# Designing a minibinder for a Vibrio YqcC-like protein

The target is a YqcC-like domain-containing protein from Vibrio, or possibly one domain of it: MTNIVRLKQKLIDLELMLREKELWQPVSPANEALASTEPFAIDTLLPQEWLQWIFIPRMLTLIAHGQPMPCGFAITPYFAEIWGQESDKQALLALIQEIDEVCQ

The starting design is a 75-residue minibinder: QEWERFLAGFSPRQRRFAEKLMARIDAKRAARGEPPLTDEERIRRFRRLSRARFFPPSDGDDIRYFFADFFPDDQ

Predicted starting complex, target first:
């Protein structure tokens, strides 16, 4: 698989896992919350909300439009600090680490 | 306190991020019946995080520089 195909599959897997763990929301946060300029929208969004409403849509849009992927970022450090002690989040963390590895 | 002195070198935006992160960590610890992090633990964890390059919050942001001011070269 090419890196873009692998990345798209991992974003799909991330959505499925968020749904399976009941972290996926049916209703969007307010536009003001989505417009945060803080890293990870830490002031307005929970970690799972940032994944669902910011990260996944932005990455899928870039893939759909053939845009260059942003490189050199890592999201695992943030999620590891928040979820690292939660046994029910370890599969999510592993998937997030795989996404970081594809995006290097 | 050591944590407050550590934060004194941050910009207001960086300080707010650090404080919100620690508040989220402490809230989860409280839900597990654990005490909040000590100042030493907060500094250690934040130093690890500060080496990360964050996903850009907005188009046009340069993720490589969010914490550059905290560990700066001379300006």
């Amino acid at each position: 698989m090419t890196n873009i195909v692998r990345l798209k599959q991992k974003l799909i897997d991330l959505e499925l896992m968020l749904r399976e763990k009941e972290l996926w929301q049916p209703v969007s946060p307010a536009n003001e919350a989505l417009a945060s300029t803080e890293p990870f929208a830490i002031d307005t969004l929970l970690p799972q909300e940032w994944l669902q409403w910011i990260f996944i849509p932005r990455m899928l849009t870039l893939i759909a439009h053939g845009q260059p992927m942003p490189c050199g970022f890592a999201i695992t450090p943030y999620f590891a600090e928040i979820w690292g002690q939660e046994s029910d989040k370890q599969a999510l963390l592993a998937l997030i680490q795989e996404i970081d590895e594809v995006c290097q | 306190q050591e944590w407050e002195r550590f934060l004194a070198g941050f910009s207001p935006r960086q300080r707010r991020f650090a404080e919100k992160l620690m508040a989220r960590i402490d809230a989860k610890r409280a839900a597990r019946g654990e005490p909040p992090l000590t100042d030493e633990e907060r500094i250690r964890r934040f130093r690890r995080l500060s080496r990360a390059r964050f996903f850009p919050p907005s188009d046009g942001d340069d993720i490589r520089y969010f914490f550059a001011d905290f560990f700066p070269d001379d300006q």

The site includes a target loop carrying E38, P39, F40 and I42, a helical stretch with P77, Y78, E81 and I82, and a largely hydrophobic patch around W50, F55, M59 and F73. The binder's second helix spans the first two regions, while the loop between its third and fourth helices reaches the patch.

All structures and outcomes here come from computation, and none has been measured. Each design is compared with the reference, the best design so far, initially the starting sequence. Replacements always name binder residues.

## Contacts along the helices

What happens with L21E and F66W?

Prediction: The design ranks far lower, with no reliable bound structure. In the reference, binder L21 rests against target Y78 and I82, and binder F66 against target P39. Placing a charge on that hydrophobic surface is a plausible cost, though the two replacements cannot be separated.

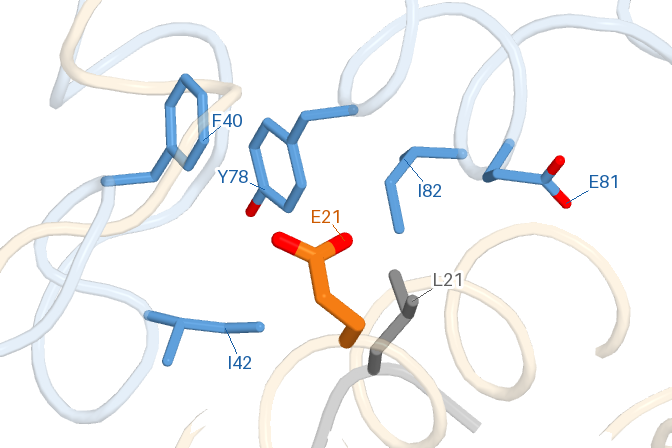
L21E laid onto the reference pose near target Y78, E81 and I82, with the old side chain gray, the new one orange and target residues blue. These views use one predicted model apiece and draw its polar contacts as dashes; some don't hold up in repeat predictions, and the text doesn't count them.

How do I25L, L49Q, D59L and F66Y fare together?

Prediction: They are severely damaging, and the model cannot place the binder with confidence. Binder I25, L49 and F66 originally meet target E81, P77 and P39, respectively, while D59 only grazes target R58. Polar glutamine may suit the proline ring less well than leucine, but any of the four could be responsible.

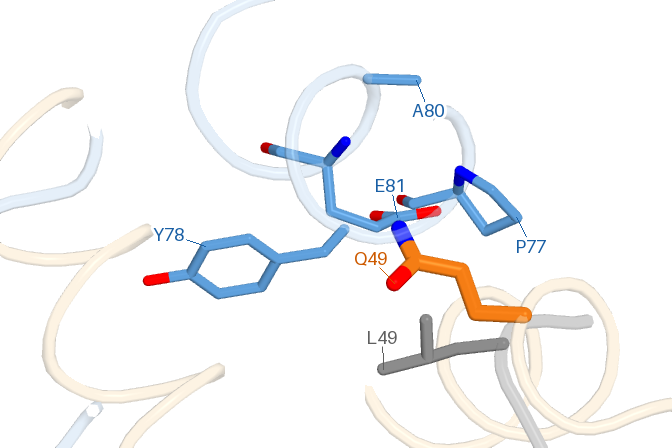
L49Q laid onto the reference pose, with target P77, Y78 and E81.

## Around binder position 24

What follows from R24N, R32Q, R53Y and P57Q?

Prediction: This is a much poorer predicted binder. Binder R24 normally hydrogen-bonds to target Y78 and the backbone of I42 and L45, whereas the shorter asparagine makes none of these bonds. Binder Q32 and Q57 give up most of their predecessors' contact. Binder Y53 keeps the backbone hydrogen bond to target A74 and adds contact with F73, but the pose shifts and binder F54 leaves target P39 and F40.

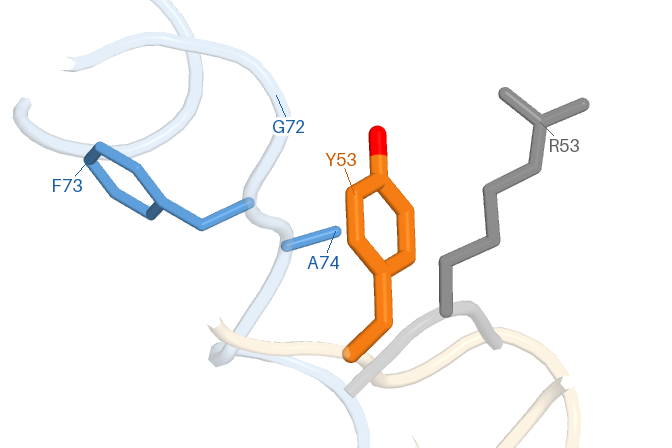
R53Y beside target G72, F73 and A74.

What do F17E and R24V do?

Prediction: The design is predicted to bind far more weakly. Binder F17 covers target P39 and I42, while its glutamate replacement sits near target E38, where repulsion is likely. Valine at binder position 24 has no side-chain hydrogen-bonding groups and scarcely reaches target I42 and I82. The binder shifts, and its R13 loses a salt bridge to target E38.

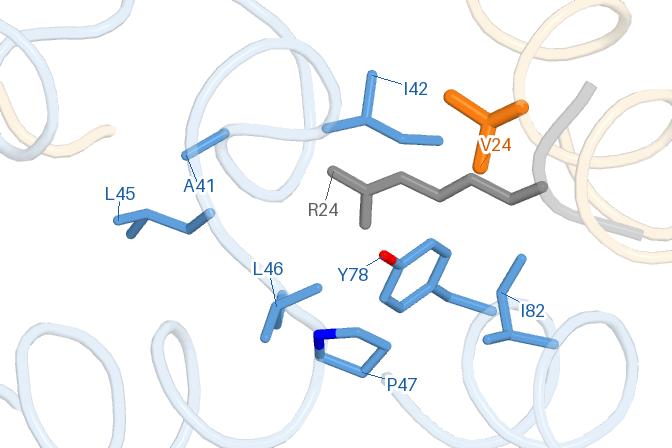
R24V with target I42, L45, Y78 and I82.

How does the pair R24E and R32Y compare?

Prediction: It ranks far lower and yields no trustworthy pose. Unlike arginine, glutamate at binder position 24 cannot donate hydrogen bonds to the target's backbone carbonyls, which may explain the loss. Binder R32, which lies against target Q85, changes too, so the cause remains uncertain.

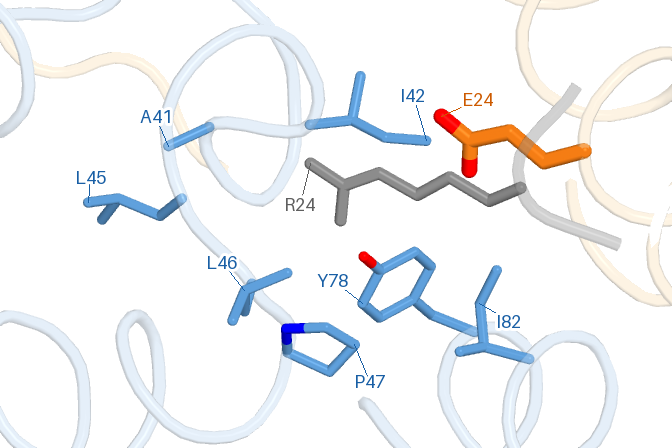
R24E with target I42, L45, Y78 and I82.

And R24L with F54I?

Prediction: The pair is tolerated, ranking about level with the reference, which stays unchanged. In a shifted pose, binder L24 gives up arginine's hydrogen bonds but nestles against target P47 and I82. Binder I54 keeps target F40 and exchanges P39 for P77. Those hydrogen bonds therefore seem dispensable when enough hydrophobic contact takes their place, which asparagine and valine do not supply.

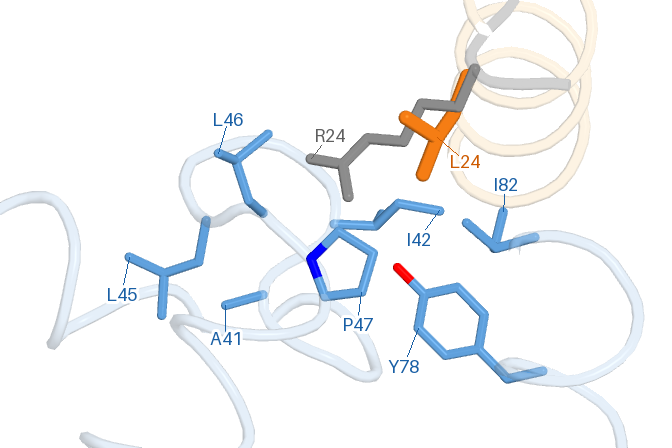
R24L with target I42, P47, Y78 and I82.

## Helices 3 and 4 and their neighbours

What is the effect of F17M, I25V, R48I and I63F?

Prediction: The combination is heavily damaging, leaving no dependable model of the complex. In the reference, binder F17 touches target P39 and I42, I25 touches target E81, and I63 touches target F73. Binder R48 has no stable partner. All three contacting positions stay hydrophobic, so shape may matter, but the contacts cannot identify the cause.

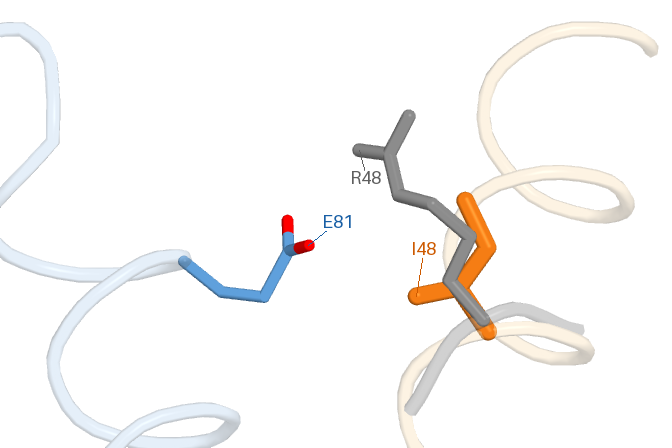
R48I laid onto the reference pose, near target E81.

Where do R53A and F66L leave the design?

Prediction: It is a poorer predicted binder. Binder A53 retains the backbone hydrogen bond to target A74 and touches F73 instead of G72, while binder L66 still meets target P39. Elsewhere, binder R13 loses its salt bridge to target E38, and R64 gains a hydrogen bond to the target C71 backbone. These modest changes do not clearly explain the drop.

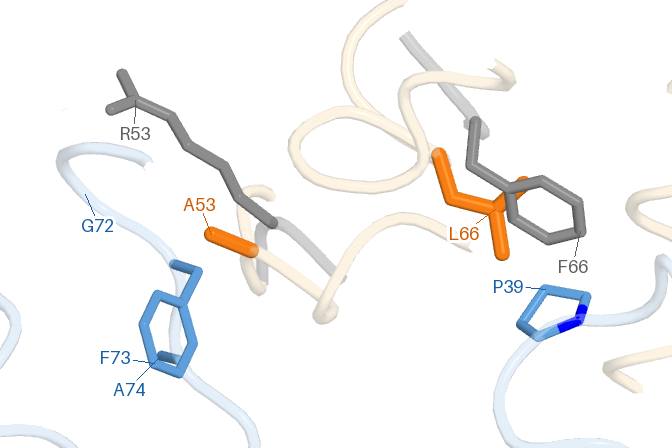
R53A and F66L with target P39, G72, F73 and A74.

What about R48D with F66A?

Prediction: Binding is predicted to be weaker. Binder position 48 has no lasting contact before or after, but alanine at 66 no longer reaches target P39. Binder F70 and F67 take up contacts with target P39 and F40, while binder F54 loses P39 and binder P56 loses its backbone hydrogen bond to target R58. Removing the large ring may unsettle this edge of the interface.

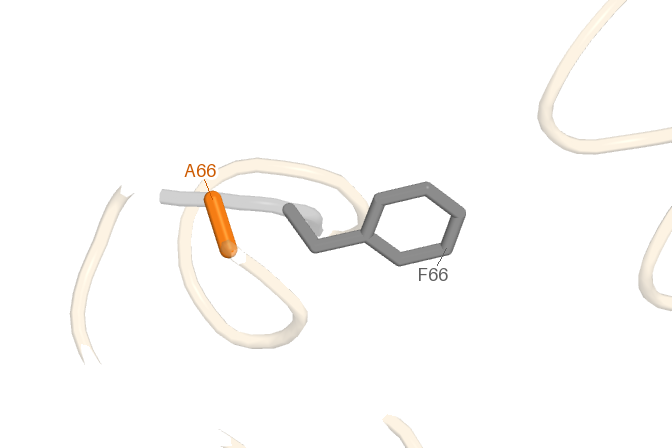
F66A, with the old binder laid onto the new pose and no target residue close enough to draw.

## The binder loop and its surroundings

What comes of R45A, F55P, P56F and D61G?

Prediction: The design is predicted to bind more tightly and becomes the reference, carrying all four replacements forward. Binder P55 keeps the old phenylalanine's contacts with target W50, F55 and F73 and adds P70 and I75. Binder F56 trades a backbone hydrogen bond for packing against target F55, R58 and M59. Binder A45 loses the salt bridge to target E81, which binder R48 now supplies, and position 61 remains out of contact. Broader coverage of the hydrophobic patch is a likely benefit, although no replacement is tested alone.

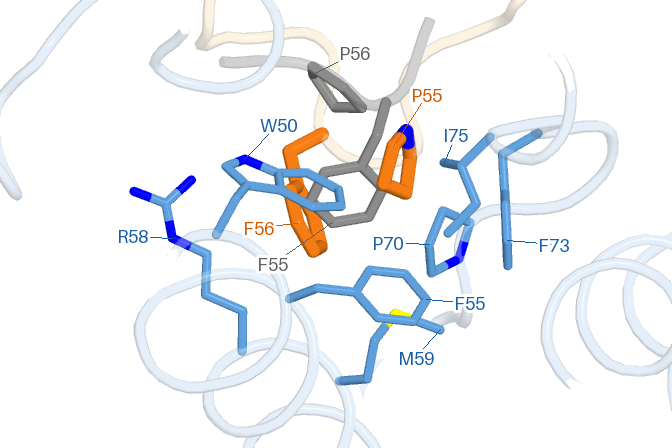
F55P and P56F with target W50, F55, R58, M59, F73 and I75.

How do R13P, R32K, R48K and F66R perform?

Prediction: The design ranks far below the new reference. Binder P13 loses arginine's hydrogen bond to the target T37 backbone and its salt bridge to E38, and proline may also disturb the helix. Binder K48 touches target E81 without a salt bridge, and binder R66 leaves target P39. Position 32 remains peripheral. Several losses coincide, so none can take the blame alone.

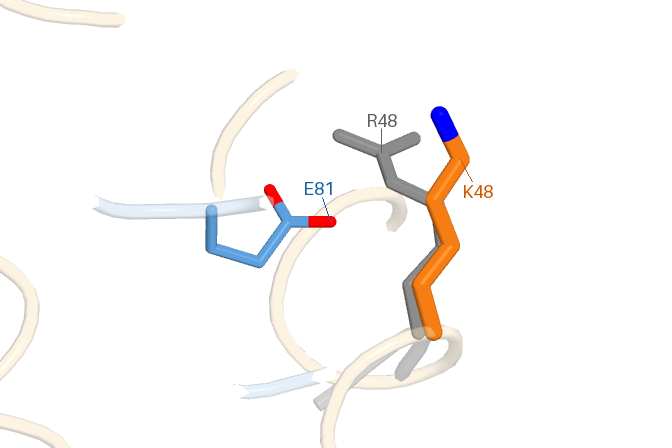
R48K beside target E81.

What do R48L and A52G bring?

Prediction: They make a much poorer predicted binder, with no convincing pose. Leucine cannot reproduce binder R48's salt bridge to target E81. Glycine removes the methyl group that binder A52 sets against target P77 and may loosen the loop. Either change could matter.

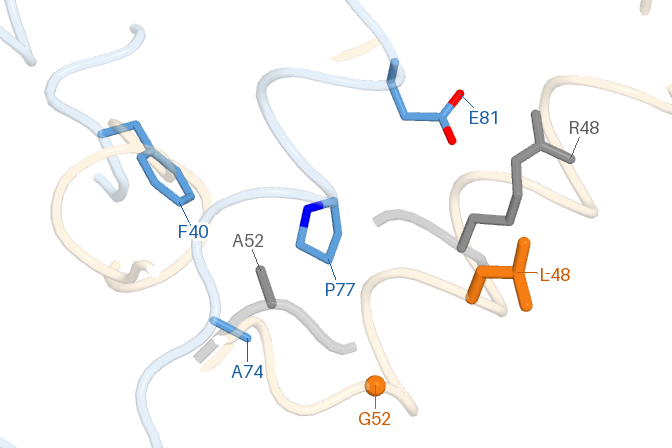
R48L and A52G laid onto the reference pose, with target F40, P77 and E81.

What results from F54P and I63L?

Prediction: The pair is advantageous, and both replacements enter the reference. Binder P54 keeps contact with target F40 but gives up P39, while binder L63 touches target P39 just as isoleucine did. The contacts do not explain the gain. Consecutive prolines might hold the loop in a suitable shape, or leucine might better suit helix 4.

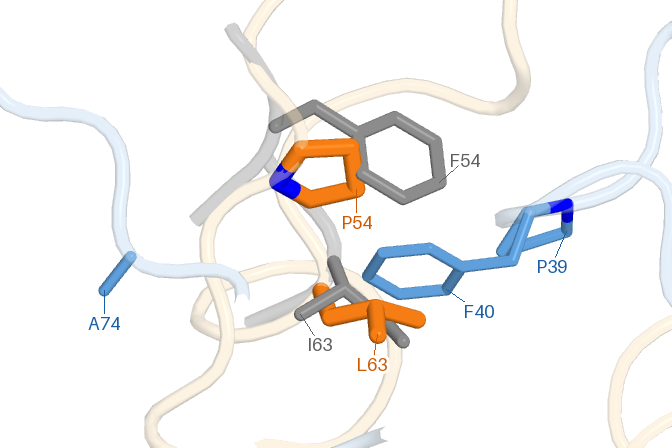
F54P and I63L with target P39, F40 and A74.

How does the design respond to R16K, L21F, F56L and F66W?

Prediction: The set is tolerated, with essentially no change in rank, and is not carried forward. Binder K16 loses only a marginal contact with target E38. Binder F21 keeps target I82 while exchanging Y78 for E81, and W66 still covers target P39. Binder L56 surrenders the packing that F56 makes on target I54, F55, R58 and M59. That packing thus appears nonessential, unless the other replacements compensate.

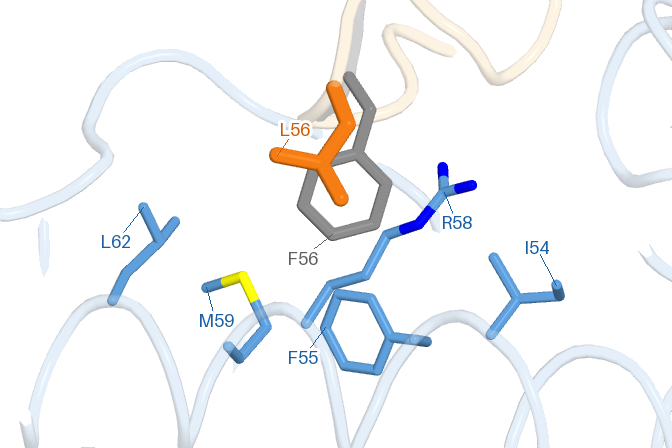
F56L with target I54, F55, R58 and M59.

What happens with P55R and D59E?

Prediction: The design is expected to bind much more weakly. Binder R55 hydrogen-bonds to the target C71 backbone and still touches F73, but abandons target W50, F55 and I75 as the pose shifts. Binder E59 loses the salt bridge that aspartate makes with target R58. A charged side chain probably suits the hydrophobic patch badly, though the lost bridge may contribute.

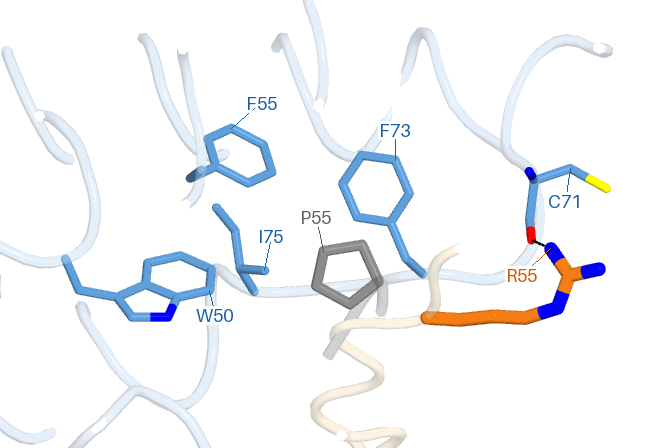
P55R with target W50, F55, C71, F73 and I75.

How do F17S, I25R, A45L and P55Y fare?

Prediction: They rank far lower, and no credible pose emerges. Serine removes binder F17's ring from target P39 and I42. Binder positions 25 and 45, both near target E81, grow larger. Tyrosine may not fit where binder P55 sits, although the starting loop holds phenylalanine there. The individual effects remain unresolved.

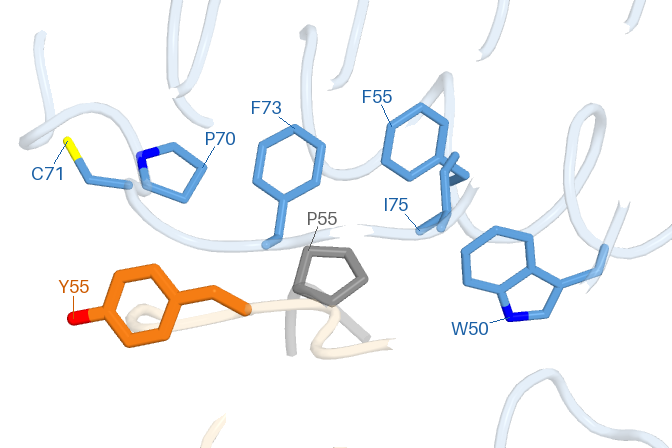
P55Y laid onto the reference pose, with target W50, F55, F73 and I75.

## What the target asks of a binder

The best design carries R45A, F54P, F55P, P56F, D61G and I63L. It ranks above the start and has a confidently predicted interface: QEWERFLAGFSPRQRRFAEKLMARIDAKRAARGEPPLTDEERIRAFRRLSRARPPFPSDGGDLRYFFADFFPDDQ

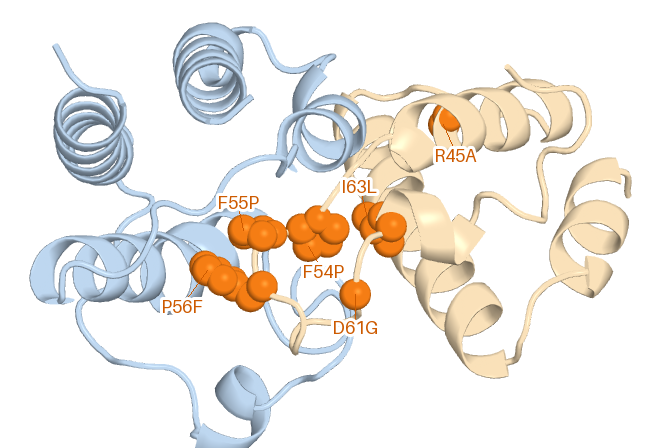
The final complex, with the target pale blue, the binder pale orange and side chains that differ from the start as orange spheres.

The predictions favor a binder loop with prolines at 54 and 55, resting on target F40 and the W50, F55, F73 and I75 patch. Phenylalanine at binder position 56 extends this coverage, though leucine is tolerated in one combination. Hydrophobic side chains suit binder positions 17, 21, 63 and 66, against target P39, I42, Y78 and I82. Binder position 24 accepts either hydrogen-bonding arginine or, in a shifted pose, leucine.

Around this core, the favored design pairs binder R13, K28, R48 and D59 with target E38, E86, E81 and R58, respectively. The predictions argue against charges at binder positions 17, 21, 55 and 66, against short or acidic residues at 24, and against stripping away the salt bridges. Because every design combines replacements, these preferences are inferences from combinations.